User: The target is a bacterial HicB-like antitoxin domain-containing protein.

Target sequence: MVKKLEKKVYQYTAVFEESSKNGGFTAIIPALPGCISEGDSFEEAVANIQEAASLYLETMKNTKPEDQSVIVAPVKVRV

Starting antibody Fv: VH: EVTLKESGPALVKPTQTLTLTCTFSGFSLSTSRIDVGWIRQPPGKALEWLANIYWSDKKYYNPSLKNRLTISKDTSKNQVVLTMTNMDPVDTATYYCARLVSGFLLVWGQGTMVTVSS VL: DIQMTQSPSSLSASVGDRVTITCLASEDNSLGFAWYQQKPGKAPKLLIYAASELLSGVPSRFSGSGSGTDYTLTISSLQPEDFATYYCQQYSDRLFTFGGGTKVEIK

In silico complex, binder last:
Amino acid sequence: MVKKLEKKVYQYTAVFEESSKNGGFTAIIPALPGCISEGDSFEEAVANIQEAASLYLETMKNTKPEDQSVIVAPVKVRV
Amino acid sequence: EVTLKESGPALVKPTQTLTLTCTFSGFSLSTSRIDVGWIRQPPGKALEWLANIYWSDKKYYNPSLKNRLTISKDTSKNQVVLTMTNMDPVDTATYYCARLVSGFLLVWGQGTMVTVSS
Amino acid sequence: DIQMTQSPSSLSASVGDRVTITCLASEDNSLGFAWYQQKPGKAPKLLIYAASELLSGVPSRFSGSGSGTDYTLTISSLQPEDFATYYCQQYSDRLFTFGGGTKVEIK
């Protein structure tokens, strides 16, 4: 049987934070609560959050992962 | 519905190597992806995390135990395998495998009790 | 190398009481925080993930809050089936760390 290999592609915004201790990165997807990963480089963190999100969406189907437009922008704050 | 079951010896002698398997029901490693964690609990004590294996084959270990632990997948047997070397009576515990999602343990196996004694 | 300080280690409460359990992480966290319930002779069950997300099927009397280093599990009105041991768990630097546990007993 020949299987059609079309898969749904979702787009999510990931937020990355560089670790102050070791130069690695932590990655989260705000629209998927608890979808967190880390890497020793930015490129590794990107690969790892994609890996984590892929399984999250397969497993956590009863949570409402949302594919929404998200805007991330720097904001200057006077202290 | 995915369920997990641990299996291995109930009794291990000091210095021996413990091998535990986590077997899945309603799921095949050859066609599906799963992330798995191992946790232990000494009688009357707190939970202690041991190791994680991700579907990409990335592996992470408890730093205090990493020289004694090896985690792997055996797709042909539909199993995840944990090996712990140089067992000691303080390693007596119930050992759990659990379905890992990102940074939390979604579904736990029932656990298997391992006693380490002469 | 994150250490978790869970308090109290045990507490006694009556049905209907509000119960609060606290975990302190030694380092800041990006909300990789979960809470588990364990009854005697049973495996733990996930209650809350991402610090505050209630797993489907868990009663709404359970809630989680916190960020950074301070995390709290609250049971708003304790029920007979809630007498158990509770564990917090942190995910950081791809490692997991559990708290020491809190045993909730009938007064």

Expert: All structures and binding effects here are computational predictions, with no experimental measurements behind them.

User: Numbering each chain sequentially, the first design changes VH Leu100 to Ile, VL Glu27 to Asp and VL Asp93 to Arg. Originally, the leucine grazes target Leu55, the glutamate salt-bridges target Lys21, and the aspartate's backbone hydrogen-bonds to target Glu38 despite their like charges. Is this combination harmful or helpful?

Expert: Harmful, the predictions suggest, so the start remains the current lead. VH Ile100 still grazes Leu55, but VL Asp27 loses the bridge, perhaps because it is shorter, and VL Arg93 hardly reaches Glu38. VH Phe104 also leaves target Gly34. No single substitution can be blamed.

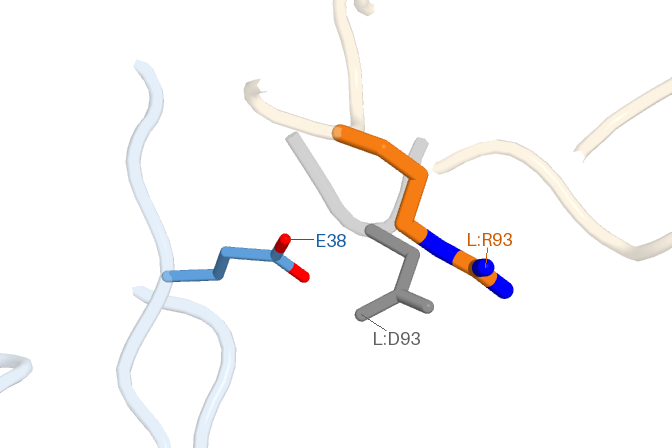
VL Asp93 to Arg beside target Glu38, with the old side chain gray, the new one orange and the target blue. Each close-up shows one of several predicted models, with close polar atoms joined by dashes; some don't hold up in repeat predictions, and the text doesn't count them.

User: VH Leu106 rests against target Met60, and VL Glu27 pairs with target Lys21. Would VH Leu106 to Phe with VL Glu27 to Arg tighten or loosen the grip on the target?

Expert: Loosen it, by prediction, so the lead stays. No reliable binding arrangement emerges. Crowding near Met60 or repulsion from Lys21 could be responsible.

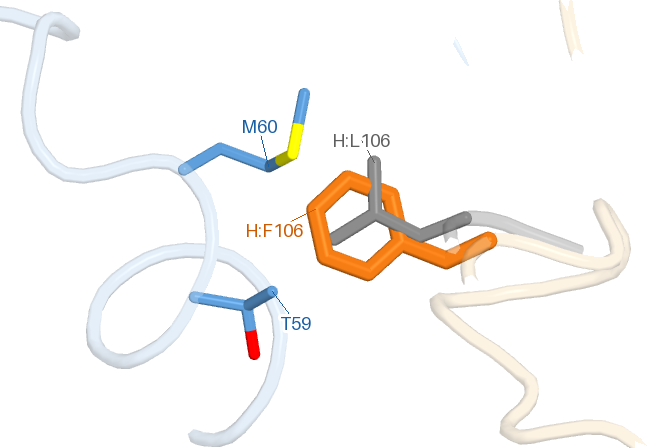
VH Leu106 to Phe with target Thr59 and Met60.

User: VH Trp55 lies against target Glu51 and Leu55 and hydrogen-bonds to the Glu51 backbone. VH Val101 contacts target Tyr56, Thr59 and Met60. What happens to binding with VH Trp55 to Ala plus VH Val101 to Pro?

Expert: Predicted binding drops sharply, and both are discarded. The antibody cannot be placed with confidence. Alanine removes a broad packing surface, while proline may distort CDR-H3.

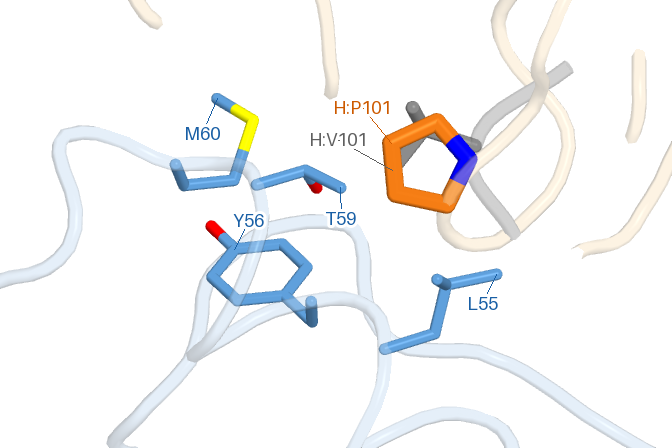
VH Val101 to Pro with target Leu55, Tyr56, Thr59 and Met60.

User: VH Lys58, in CDR-H2, leans on target Asn48. Does VH Lys58 to Glu weaken or strengthen the association?

Expert: It greatly weakens the modelled association, so lysine stays. The new contacts are uncertain, but target Glu44 and Glu51 lie nearby and probably repel another negative charge.

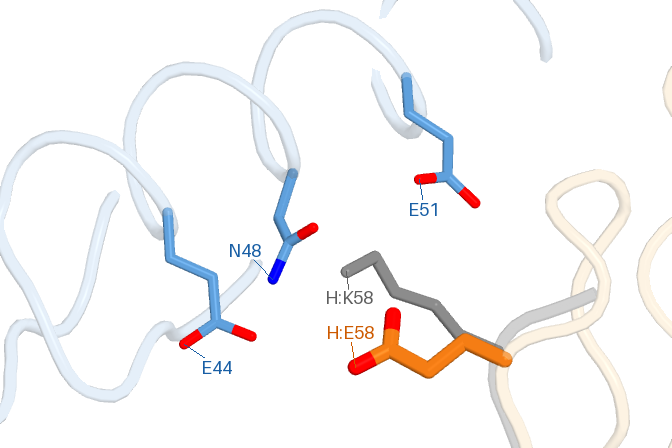
VH Lys58 to Glu, overlaid on the lead's pose, with target Glu44, Asn48 and Glu51.

User: VH Asp35 sits against target Leu55, and VL Tyr91 against target Ile36. Is VH Asp35 to Phe with VL Tyr91 to Arg harmful or helpful?

Expert: Very harmful, according to the predictions, and neither is kept. With no dependable structure, the cause is a guess: phenylalanine may not fit, or arginine may bury a charge against hydrophobic Ile36.

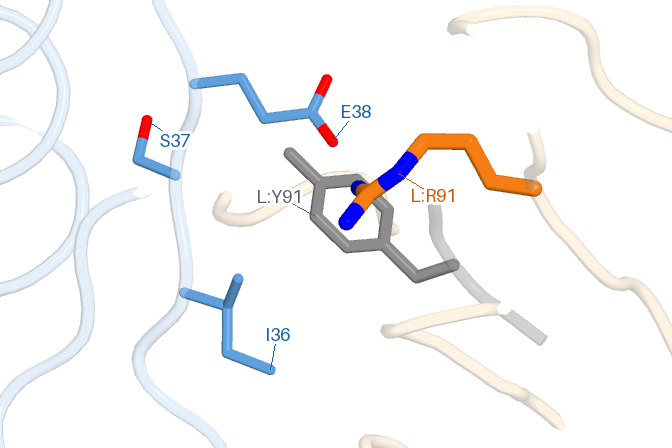
VL Tyr91 to Arg with target Ile36, Ser37 and Glu38.

User: VH Arg33 hydrogen-bonds to target Ser54 and salt-bridges target Glu58. VH Val101 meets target Tyr56, Thr59 and Met60, and VL Glu53 touches target Pro33. Would VH Arg33 to Tyr, VH Val101 to Tyr and VL Glu53 to Trp together tighten or loosen the grip?

Expert: They are predicted to loosen it greatly, leaving the lead unchanged. The complex has no trustworthy geometry. Three added aromatic side chains may be more bulk than the interface accepts.

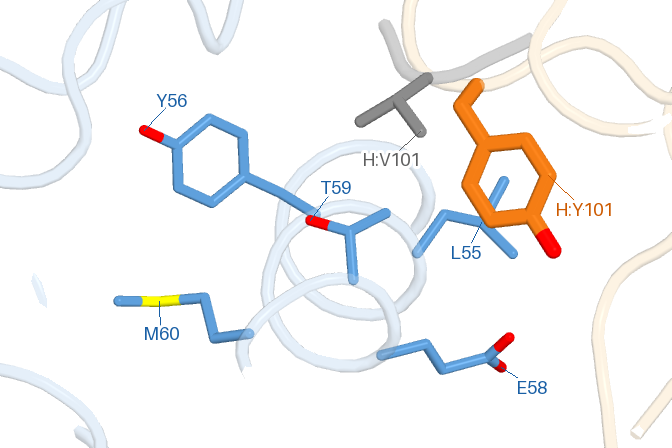
VH Val101 to Tyr with target Leu55, Tyr56, Glu58, Thr59 and Met60.

User: VH Lys58 contacts target Asn48, and VH Val101 fits against the same patch around target Tyr56. What happens to binding with VH Lys58 to Ile plus VH Val101 to Tyr?

Expert: Computed binding falls steeply, so both are dropped. Again the placement is unresolved. Losing a positive charge near target glutamates could hurt, as could an oversized tyrosine, but this pairing cannot separate them.

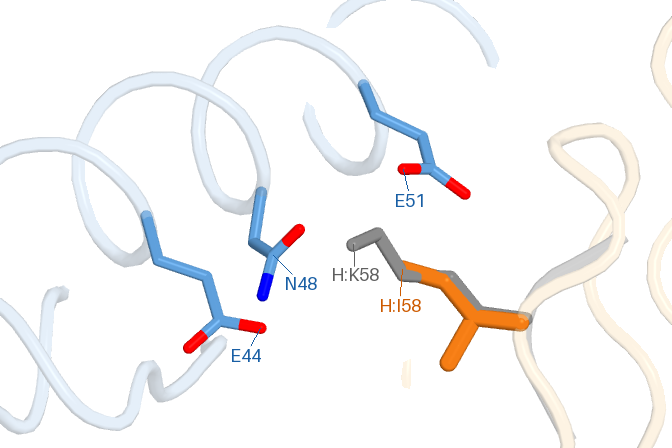
VH Lys58 to Ile, overlaid on the lead's pose, with target Glu44, Asn48 and Glu51.

User: VH Tyr60, in CDR-H2, only brushes target Asn48. Does VH Tyr60 to Arg weaken or strengthen the association?

Expert: It strengthens the predicted association, and this design becomes the current lead. VH Arg60 makes slight contact with target Glu44, and VH Arg33 gains a hydrogen bond to the target Ser54 backbone. With so little direct contact, the benefit may come from general attraction to an acidic surface.

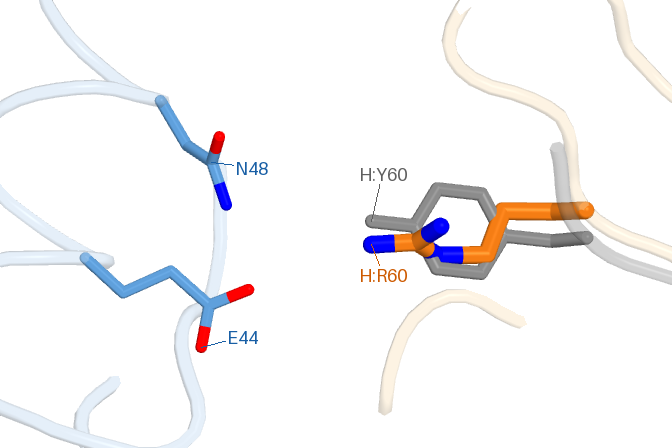
VH Tyr60 to Arg with target Glu44 and Asn48.

User: In this lead, VH Val101 still nestles against target Tyr56, Thr59 and Met60. Is VH Val101 to Leu harmful or helpful?

Expert: Neither, as modelled, so valine stays. Leucine keeps those contacts and adds target Leu55, but VH Phe104 loses target Met60. The gain and loss may cancel.

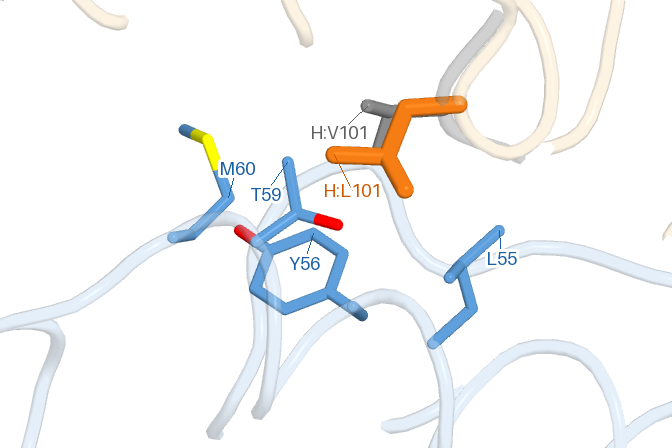
VH Val101 to Leu with target Leu55, Tyr56, Thr59 and Met60.

User: VH Lys58 now hydrogen-bonds to target Asn48 and salt-bridges target Glu51, while VL Ser92, in CDR-L3, skims target Glu38. Would VH Lys58 to Arg with VL Ser92 to Arg tighten or loosen the grip?

Expert: Tighten it, by prediction, and both join the current lead. VH Arg58 keeps the Asn48 bond and bridges both Glu38 and Glu51, while VL Arg92 just reaches target Glu17. VH Arg60 also bridges Glu38, though VL Arg94 loses its backbone hydrogen bond to Glu38 and its bridge to target Glu44. Arginine's broad charged group plausibly suits clustered carboxylates, but either substitution could contribute.

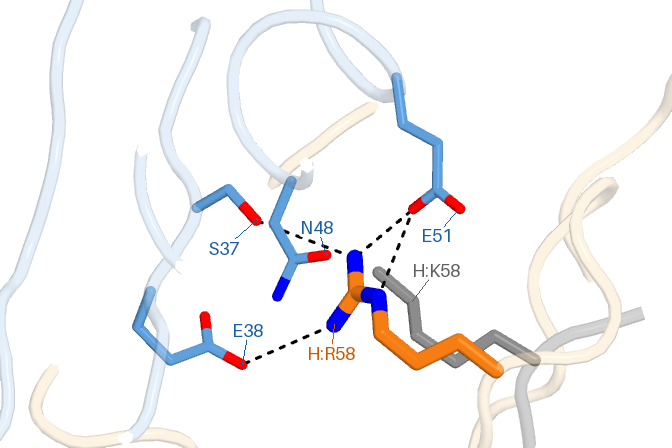
VH Lys58 to Arg with target Ser37, Glu38, Asn48 and Glu51.

User: VL Phe96, in CDR-L3, has no consistent target contact. What happens to binding in the VL Phe96 to Trp variant?

Expert: It is expected to stay put, and the lead is unchanged. Tryptophan makes no lasting contact either. VH Tyr54 and VL Arg92 settle against target Glu51 and Thr26 respectively, while salt bridges from VH Arg58 to target Glu38 and VH Arg60 to target Glu44 disappear. These indirect shifts seem to balance.

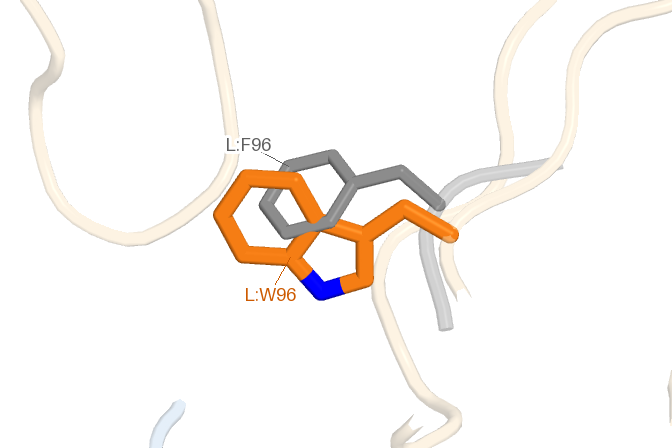
VL Phe96 to Trp, with no target residue close enough to draw.

User: VH Gly103, in CDR-H3, lightly touches target Gly34. Does VH Gly103 to Tyr weaken or strengthen the association?

Expert: It does neither in the predictions, so it is not adopted. Tyrosine lies against target Gly34 and Ile36, but neighbouring VH Ser102 loses its packing with target Cys35, possibly offsetting the gain.

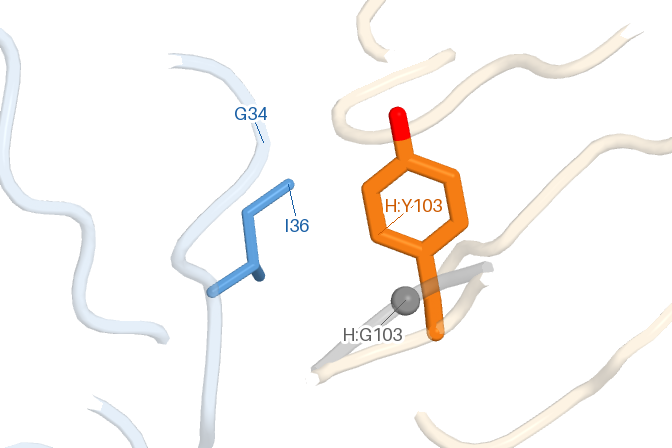
VH Gly103 to Tyr with target Gly34 and Ile36.

User: VH Arg58 bridges target Glu38 and Glu51 and hydrogen-bonds to target Asn48. Is VH Arg58 to Phe harmful or helpful?

Expert: Harmful, as computed, so arginine stays. The ring rests on target Glu44 and Asn48 but cannot replace the polar bonds, and a new bridge from VH Arg60 to target Asp40 apparently does not compensate. Alongside the glutamate and isoleucine designs, this suggests VH position 58 favors positive charge.

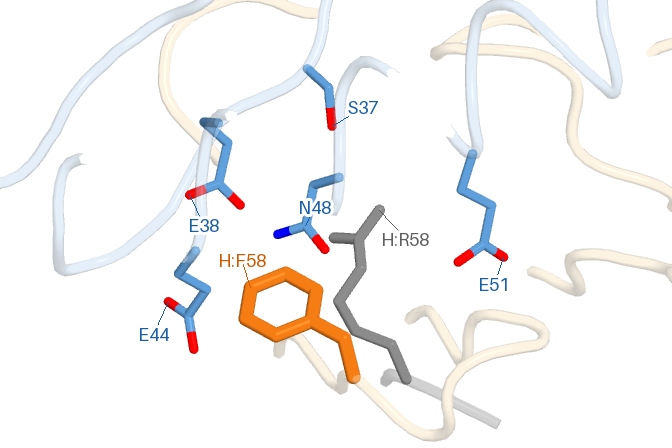
VH Arg58 to Phe with target Glu38, Glu44, Asn48 and Glu51.

User: VH Trp55 still covers target Glu51 and Leu55 and bonds to the Glu51 backbone, while VL Phe96 lacks a stable target partner. Would VH Trp55 to Pro with VL Phe96 to Trp tighten or loosen the grip?

Expert: Loosen it greatly, the modelling indicates, so the lead holds. VH Pro55 keeps only the Leu55 contact, VL Trp96 gains none, and VH Asp35 leaves Leu55. New hydrogen bonds, including VH Arg99 to target Thr59, do not make up the difference. Since VL Trp96 alone is about neutral, the proline appears costly in this setting, perhaps through lost packing.

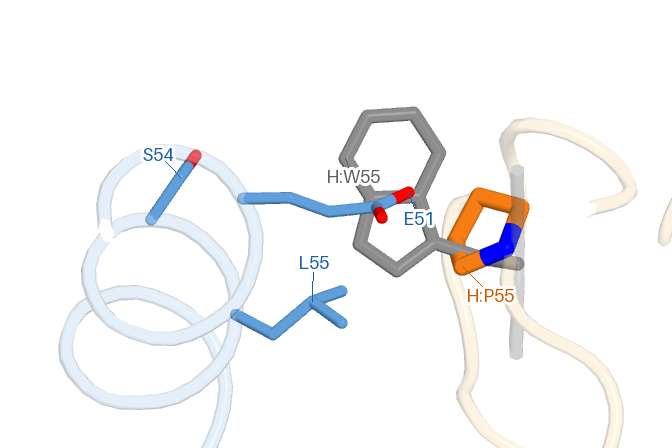
VH Trp55 to Pro with target Glu51, Ser54 and Leu55.

User: VH Tyr54, in CDR-H2, has only glancing contact with target Glu51. What happens to binding with VH Tyr54 to Lys?

Expert: Predicted binding hardly moves, and tyrosine stays. Lysine also merely grazes Glu51. VL Tyr91 gains contact with target Glu38, while VH Arg58 and VH Arg60 each lose a salt bridge. Simply adding positive charge near an acid seems insufficient.

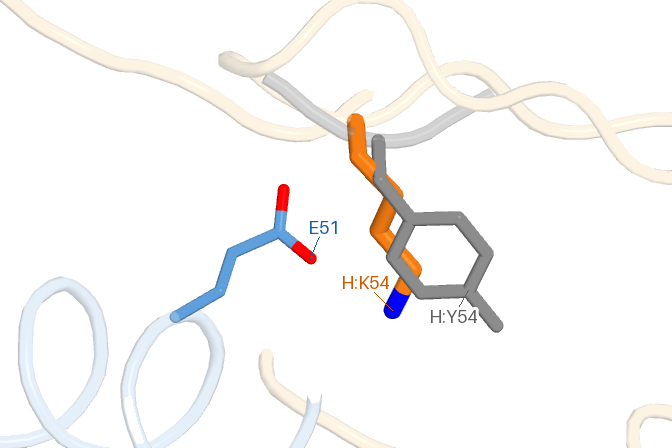
VH Tyr54 to Lys with target Glu51.

User: In the lead, VH Trp55 engages target Glu51 and Leu55, VH Gly103 brushes target Gly34, and VL Phe96 has no regular contact. Does combining VH Trp55 to Pro, VH Gly103 to Val and VL Phe96 to Trp weaken or strengthen the association?

Expert: It strengthens the computed association, and all three enter the current lead. VH Val103 packs against target Ile36, VH Pro55 meets Glu51, and VL Trp96 still has no steady partner. VH Arg60 gains a bridge to target Asp40, although VH Ser56 loses its Glu51 contacts and VH Asp35 sits near that like charge.

Only the valine distinguishes this from the much poorer design with the other two substitutions, so it makes the difference in this background. Its hydrophobic contact may help, but tyrosine there also reaches Ile36 without benefit, and valine is untested alone. The contacts do not fully explain the reversal.

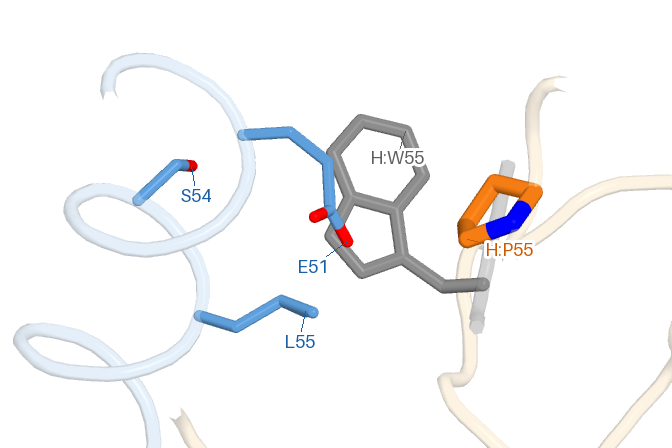
VH Trp55 to Pro in the triple substitution, with target Glu51, Ser54 and Leu55.

User: VH Arg33, in CDR-H1, hydrogen-bonds to target Ser54, lies on target Leu55 and salt-bridges target Glu58. Is VH Arg33 to Pro harmful or helpful?

Expert: Neither, going by the predictions, so arginine is retained. Proline gives up those interactions and only skims target Glu51 and Leu55. The contacts do not explain why that costs so little.

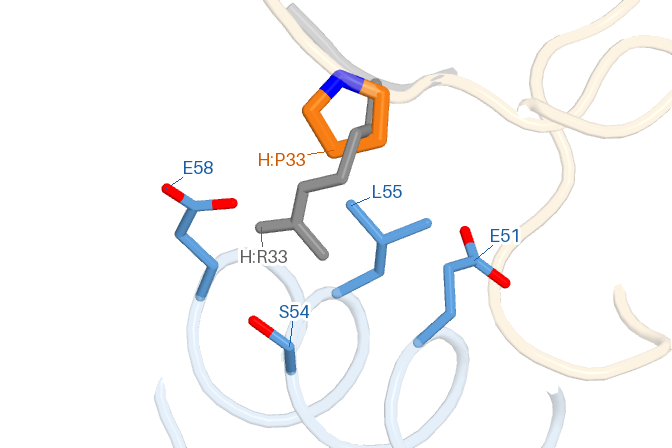
VH Arg33 to Pro with target Glu51, Ser54, Leu55 and Glu58.

User: Which design is best overall?

Expert: The current lead, which is predicted to bind far better than the start. It carries VH Trp55 to Pro, VH Lys58 to Arg, VH Tyr60 to Arg, VH Gly103 to Val, VL Ser92 to Arg and VL Phe96 to Trp.

Its sequence: VH: EVTLKESGPALVKPTQTLTLTCTFSGFSLSTSRIDVGWIRQPPGKALEWLANIYPSDRKRYNPSLKNRLTISKDTSKNQVVLTMTNMDPVDTATYYCARLVSVFLLVWGQGTMVTVSS VL: DIQMTQSPSSLSASVGDRVTITCLASEDNSLGFAWYQQKPGKAPKLLIYAASELLSGVPSRFSGSGSGTDYTLTISSLQPEDFATYYCQQYRDRLWTFGGGTKVEIK

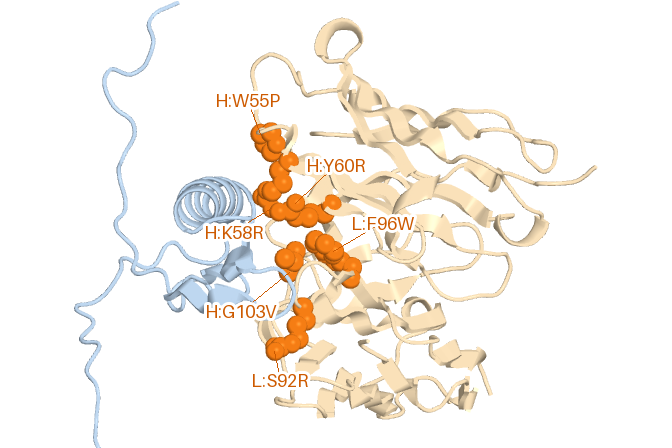
The whole final complex, target pale blue and binder pale orange, with side chains that differ from the start as orange spheres.

User: What does this target want from a binder?

Expert: The predictions favor well-placed positive charges facing its acidic patch. VH Arg58, VH Arg60 and VL Arg94 all pair with target Glu38, and the latter two also with target Asp40.

They also favor hydrophobic packing at two sites. Valine or leucine at VH position 101 fits target Tyr56, Thr59 and Met60, supported by aromatic VL Tyr49. VH Val103 and VL Tyr91 cover target Ile36, while small, polar VH Ser102 hydrogen-bonds to the target backbone at Gly34 and Ile36. The bridge from VH Arg33 to target Glu58 appears dispensable.

The predictions argue against acidic or hydrophobic residues at VH position 58, and support VH Pro55 only alongside VH Val103. Proline or tyrosine at VH position 101 and arginine at VL position 91 also look risky, though each appears only in combination with other substitutions.